# A minibinder for a Helicobacter methyltransferase

The surface this binder covers consists of a strand and its neighbouring loops and helices on Helicobacter methylated-DNA--protein-cysteine methyltransferase. All structures and binding effects here come from computer prediction, not from experiments.

Target sequence, possibly a single domain: MTLYHYYFKTPKSFPLEYLHLCANESHLLRLDFDATNFSHHTPMNTPLKLSVQALERYFLGQLFEFDAPLDLIGTFFQKQVWSALMTIPYGKTKSYDEIAKLINNPKSCRAIGNANRNNPISLIVPCHRVVRKNGALGGYNGGIEVKKWLLEFESKILNERAKNFLIS

Starting binder, 65 residues: MRYRRLRLRDADDPDADGRYLFIRRRPDEPDTSYVYARRGRSELPPDADPDSNWITLPAFLRRLR

Folding the sequences together gives this model.
């Protein structure tokens, strides 16, 4: 299976300089925050181009839903969690126990945290949007500063969008 | 109609055909997500648009097992 890699340069305000994307011929497979080792250089294929274009618009505050095709490989439980994450709207959050209830497994909050840590396509599968019930952030693959940045960014853009709707 | 697309494969059998999910929200129901799922094809079929072909996320997740 041929794999394609791209290292996306983030905005200066973002806590990490690069994101690492990995795709096969037809689907995005990975988005990782710890892109400090540039060991792969490949041409961009179609799923990478779509993902990069979406990320550019996301960081400009112009994209609210990703539509690049994703390929998620996991256990039944991981797939339940990751599917549930896909439904959390831009600029909104759910608690770990809300996700547990949503997947009909109300005592699975700790296991949901573990499934979030194993999220292969961070940001696009939005595990950053899951927080503790008291509002505390919990852990995150890219670290707590990345999670905080993403949540604050989405909230800021959403508020600006709502203000522009009322003015127009 | 806007929707998210994902393929779900089993870690124990990743070479098997996956399940394709299409996930959307309606503008008048922003807190409810609807799912259309199929095997073998990556494209939403032309007759998927009627709302009756979509089920809620909780209903879908009960069937995923």
């Amino acid at each position: 299976m041929t794999l394609y890699h791209y290292y996306f340069k983030t905005p200066k305000s973002f806590p990490l300089e690069y994101l690492h994307l990995c795709a096969n011929e037809s689907h995005l497979l990975r988005l990782d925050f710890d892109a400090t080792n540039f060991s792969h250089h490949t041409p961009m294929n179609t799923p990478l181009k779509l993902s990069v274009q979406a990320l550019e618009r996301y960081f400009l505050g112009q994209l609210f839903e990703f539509d690049a095709p994703l390929d998620l490989i996991g256990t039944f439980f991981q797939k339940q969690v990751w599917s549930a994450l896909m439904t959390i709207p831009y600029g909104k959050t759910k608690s770990y126990d809300e996700i547990a209830k949503l997947i009909n497994n109300p005592k699975s909050c700790r296991a949901i945290g573990n499934a979030n840590r194993n999220n292969p396509i961070s940001l696009i599968v939005p595990c950053h949007r899951v927080v503790r019930k008291n509002g505390a952030l919990g852990g995150y693959n890219g670290g707590i500063e990345v999670k905080k940045w993403l949540l604050e960014f989405e909230s800021k853009i959403l508020n600006e969008r709502a203000k522009n709707f009322l003015i127009s | 109609m806007r929707y998210r697309r994902l393929r779900l494969r089993d870690a124990d059998d990743p070479d098997a055909d996956g399940r394709y999910l299409f996930i959307r929200r309606r503008p008048d129901e922003p807190d409810t997500s609807y799912v259309y799922a199929r095997r073998g094809r990556s494209e939403l079929p032309p007759d998927a648009d009627p709302d009756s072909n979509w089920i809620t996320l909780p209903a879908f997740l009960r069937r995923l097992r």

Each step makes two substitutions in the binder and is compared with the parent sequence, the best design up to that point.

## The binder's first strand

Problem 1. What do R4->Y and R5->Y, neighbours on the first strand, do?

Solution. They are predicted to be harmful, and the parent sequence stays. The arginines hydrogen-bond to the target backbone, R4 at F66 and I124, R5 at D67. Tyrosine has fewer hydrogen-bond donors, which may explain why the variant has no reliable pose.

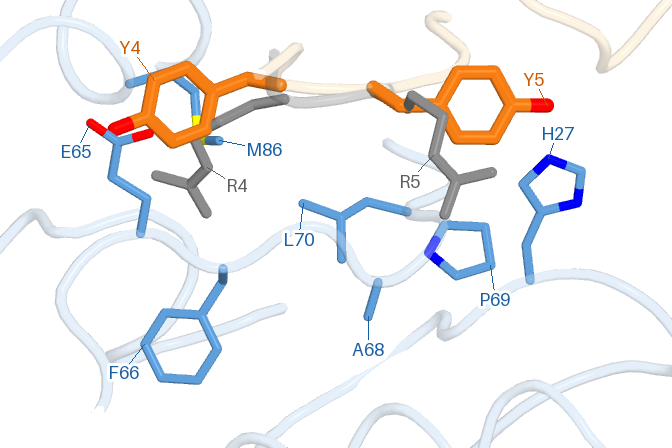
R4->Y and R5->Y near target F66, P69 and M86, with old side chains gray, new ones orange and target residues blue. Each close-up shows one of several predicted models, with close polar atoms joined by dashes; the text counts only contacts that most of the models share.

Problem 2. How does R5->M fare alongside G18->A on the second strand?

Solution. The pair is predicted to be helpful and enters the parent sequence. M5 gives up the bond to target D67, keeps its contacts with P69 and L70, and adds packing against H27. Binder A18, like the glycine, makes no lasting target contact. Either substitution could be responsible.

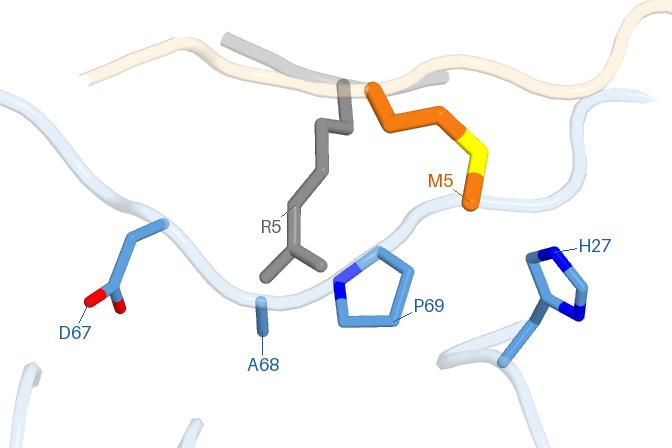
R5->M beside target H27, D67 and P69.

Problem 3. What follows from R4->Y with L8->F?

Solution. The prediction is strongly harmful, so both are dropped. Binder R4 has backbone bonds and a salt bridge to target E65 at stake, while L8 rests against target L72 and K79. Two rigid rings may fit poorly here, but no dependable pose emerges to show it.

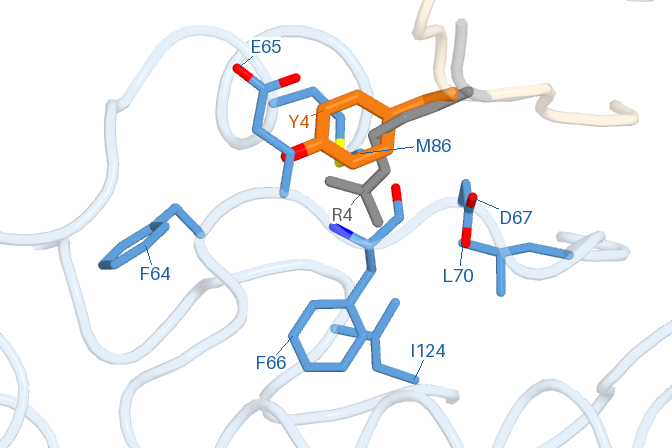
R4->Y near target E65, F66 and I124.

Problem 4. Does it matter if R9->Q is combined with R62->K in the helix?

Solution. Yes, this step is predicted to be harmful and is discarded. Neutral Q9 keeps the backbone pairing with target L72 and G74, but the salt bridge to D71 becomes an ordinary hydrogen bond. Binder position 62 only grazes the target either way, so the lost charge is the likelier cause.

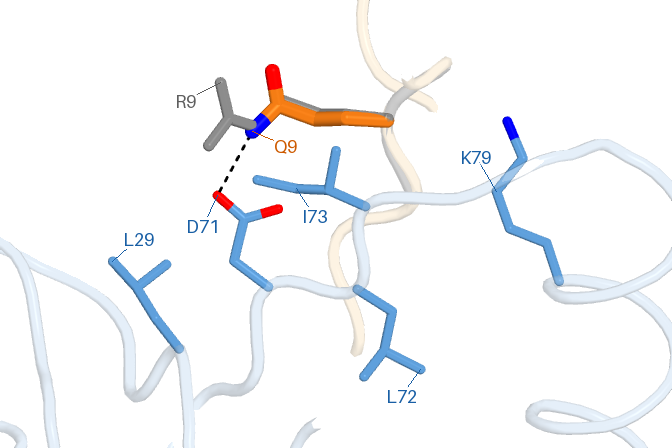
R9->Q beside target D71, L72 and I73.

Problem 5. What comes of L6->I on the strand and L64->I near the binder's tail?

Solution. Predicted to be helpful, both join the parent sequence. I6 still packs against target L72 and M86 and now reaches L70, while I64 keeps the contact with target F76. Isoleucine's branched side chain favors strands and may suit position 6, though its effect is not isolated.

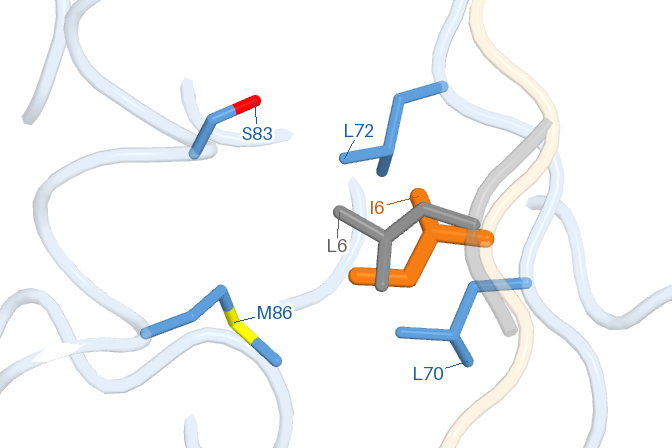
L6->I among target L70, L72 and M86.

## The strand, loops and helix

Problem 6. How does R4->Y perform with P58->A in the helix?

Solution. The combination is predicted to be very harmful and is left behind. Y4 lies against target D67 and M86 but lacks arginine's bonds to the F66 and I124 backbone. The smaller A58 leaves target T87 and hardly reaches L102. Both losses could contribute.

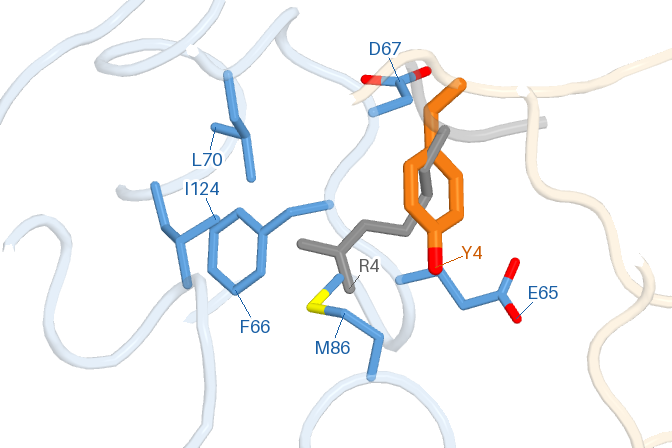
R4->Y near target F66, D67, M86 and I124.

Problem 7. What is the effect of R2->L in the leading loop and R7->H on the strand?

Solution. A strongly harmful effect is predicted, and the parent sequence stands. L2 cannot form arginine's salt bridge to target D67. H7 preserves the backbone pairing, but loses target H27 and trades its D71 salt bridge for a hydrogen bond. Removing two positive charges from beside acidic residues plausibly explains the result.

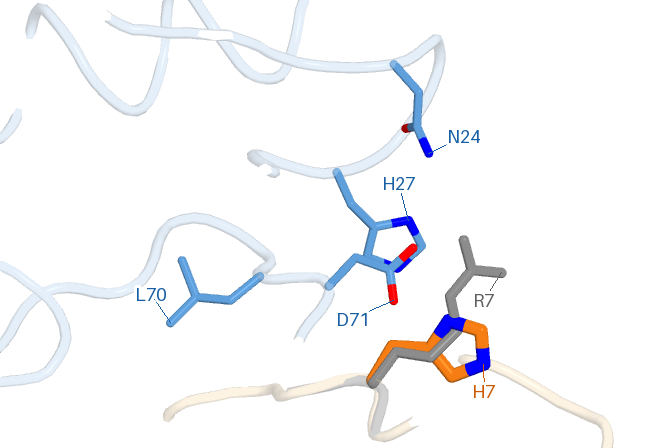
R7->H beside target H27, L70 and D71.

Problem 8. What happens with R4->N and R9->F?

Solution. They are predicted to be very harmful, and neither is kept. The variant cannot be placed with confidence. Asparagine is probably too short for R4's bonds to the target backbone, and phenylalanine offers target D71 no charge.

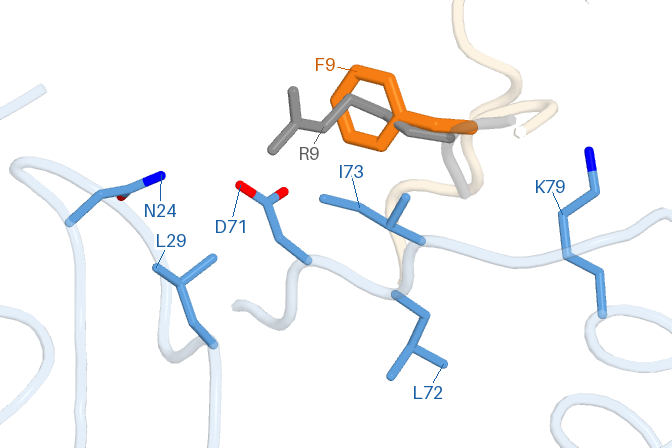
R9->F near target D71, I73 and K79.

Problem 9. How do R2->E and the helix substitution L57->V compare with the parent sequence?

Solution. This pair is predicted to be harmful and is set aside. E2 loses the salt bridge to target D67, whose negative charge it now shares. The shorter V57 touches target T87 but no longer M86, and binder S33 also loses its bond to that methionine's backbone.

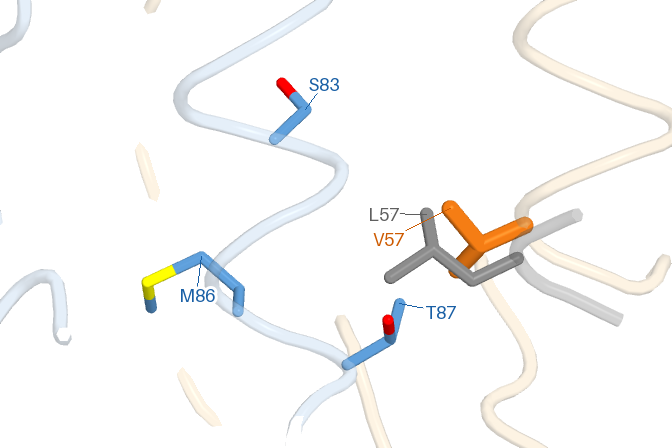
L57->V near target S83, M86 and T87.

Problem 10. What does M5->R do together with E43->D in a loop?

Solution. The step is predicted to be helpful and becomes the parent sequence. R5 restores the hydrogen bond to the target D67 backbone, while position 43 has no steady target contact before or after. The bond may help, but step 2 gained while removing it, so these paired substitutions cannot rank arginine against methionine.

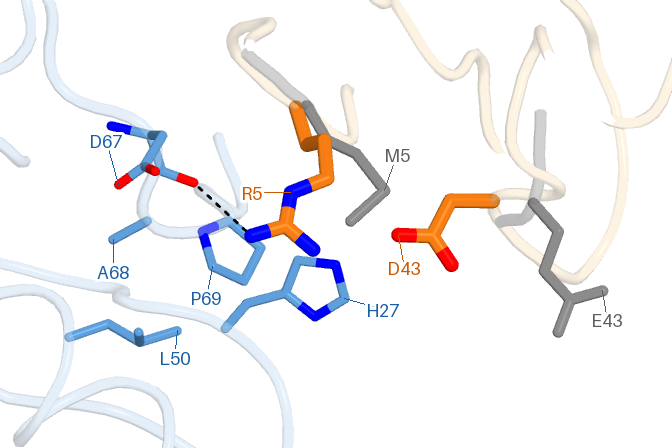
M5->R and E43->D, shown with target H27, L50, D67 and P69.

Problem 11. What results from R4->H and D10->E at opposite ends of the strand?

Solution. They are predicted to be very harmful and go no further. H4 bonds to target E65 and the F66 backbone but misses I124. The longer E10 gains a salt bridge to target K79, while binder S33 and L57 lose M86. As with tyrosine, arginine's reach seems hard to replace.

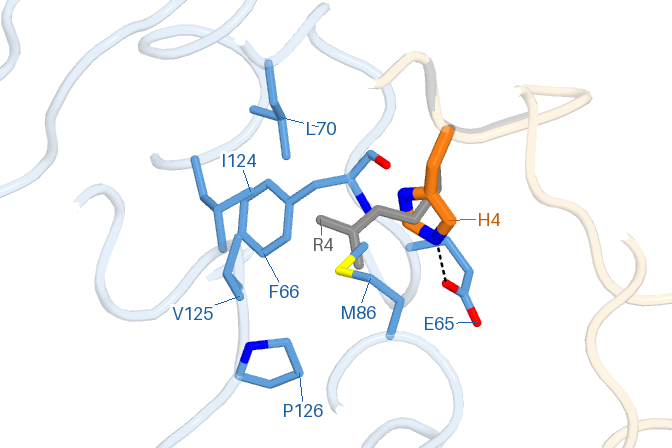
R4->H near target E65, F66 and I124.

## Side chains around target M86

Problem 12. What about I6->V with L57->M?

Solution. These are predicted to be harmless, with no clear gain, so the parent sequence is unchanged. V6 keeps target L72 but loses M86, and M57 shifts from target M86 to S83 while retaining T87. New contacts, including binder L61 against target Q80, may offset the losses.

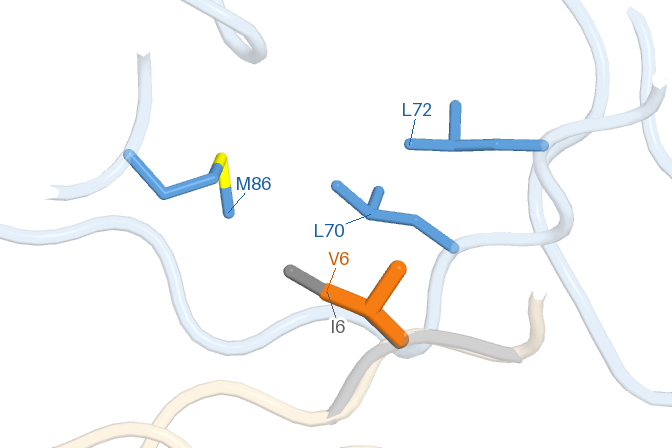
I6->V beside target L70, L72 and M86.

Problem 13. How does the binder respond to I6->Q and I64->V?

Solution. The predicted response is strongly harmful, and both are rejected. No trustworthy pose is found. Glutamine would put a polar amide against hydrophobic target L72 and M86, a likely cost, although shortening the binder residue beside target F76 may also matter.

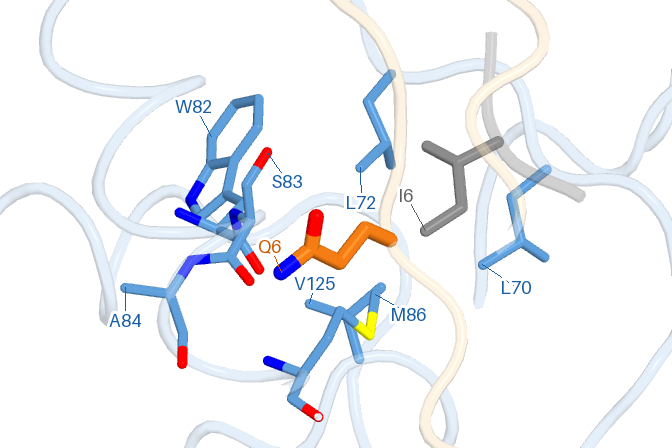
I6->Q, laid onto the parent sequence's pose, near target L70, L72 and M86.

Problem 14. What do the loop substitutions R2->E and D31->A change?

Solution. The pair is predicted to be harmless but is not adopted, as it brings no clear benefit. E2 again loses target D67, and A31 only brushes target P89, where aspartate packed. Both contacts look dispensable, which points toward L57->V as the cost in step 9.

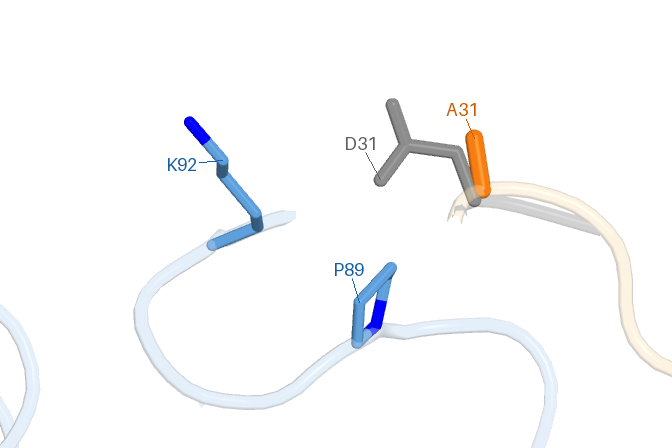
D31->A near target P89 and K92.

## The helix face and the strand

Problem 15. What is expected from R5->H and L61->K in the helix?

Solution. A very harmful result is predicted, so neither carries forward. H5 keeps only its backbone pairing with target L70, losing D67 and P69. K61 leaves target S83 and A84 and bonds to the N104 backbone. That polar contact apparently cannot make up for the losses.

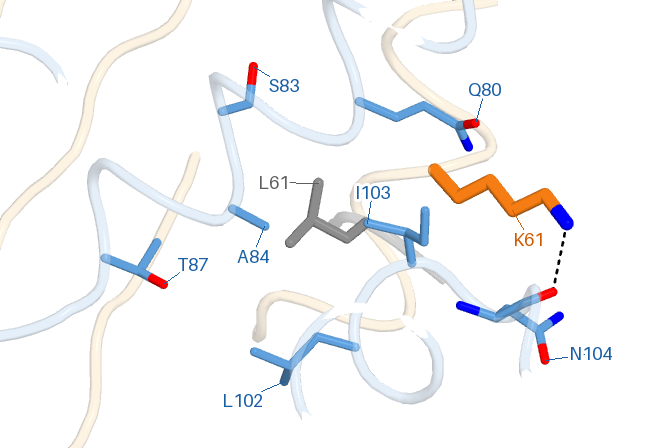
L61->K near target S83, A84 and N104.

Problem 16. How do D43->E and L61->F fare?

Solution. They are predicted to be very harmful, leaving the parent sequence in place. Position 43 still has no steady target contact. F61 packs on target Q80 and S83 instead of S83 and A84, and binder S33 and L57 lose M86. The ring may shift the helix, though undoing E43->D could also contribute.

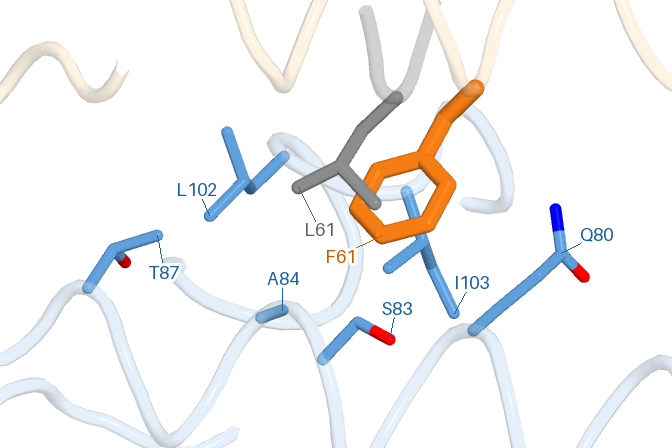
L61->F beside target Q80, S83 and A84.

Problem 17. What happens with L8->A and R9->K, adjacent on the strand?

Solution. The pair is predicted to be strongly harmful and is not retained. No convincing pose remains. Alanine is probably too small to fill leucine's place against target L72 and K79. Lysine keeps the positive charge but may not reproduce arginine's hold on target D71.

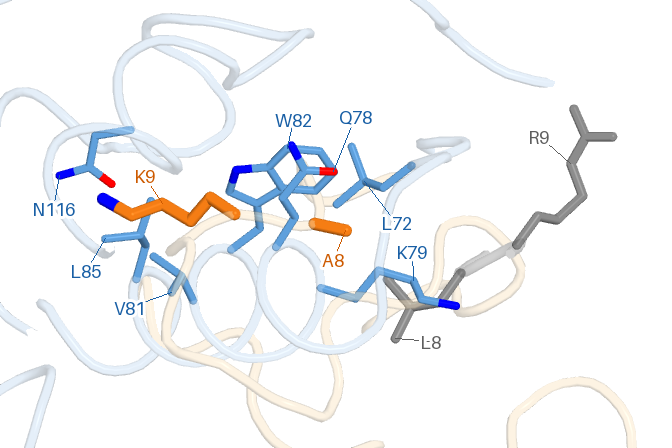
L8->A and R9->K, laid onto the parent sequence's pose, near target L72 and K79.

## What this target wants

The best design comes from step 10 and carries L6->I, G18->A, E43->D and L64->I, with R5 restored. It is predicted to be far better than the start, with a confidently modelled interface.

Its sequence: MRYRRIRLRDADDPDADARYLFIRRRPDEPDTSYVYARRGRSDLPPDADPDSNWITLPAFLRRIR

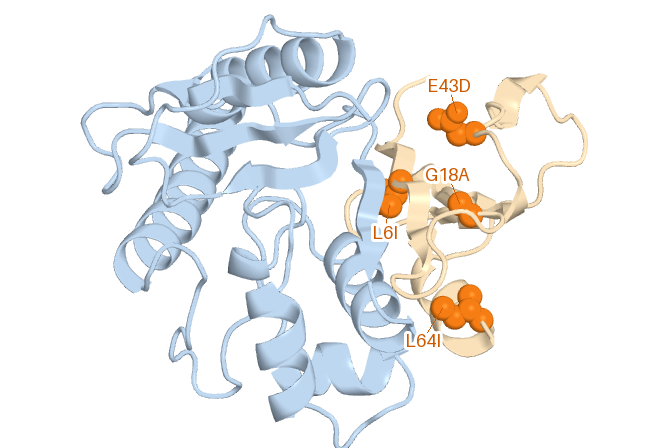
The whole final complex, with the target pale blue, the binder pale orange and side chains that differ from the start as orange spheres.

The predictions favor a binder strand that pairs its backbone with target L70, L72 and G74. They favor arginine at binder position 4, reaching the target backbone at F66 and I124, and at positions 7 and 9, facing target D71. Position 5 accommodates arginine or methionine against target P69.

Between these polar contacts, the predictions favor medium-sized aliphatic side chains: binder I6 against target L72 and M86, and L8 against L72 and K79. On the helix side, binder L57 and P58 cover target T87, L61 meets S83 and A84, and I64 meets F76. Binder positions 2 and 31 appear more forgiving.

Because substitutions come in pairs, individual blame remains an inference. Still, the predictions argue against replacing R4, R7 or R9, putting a ring at position 5, making position 6 polar, changing the size of L8, or placing a charge or an aromatic ring at position 61.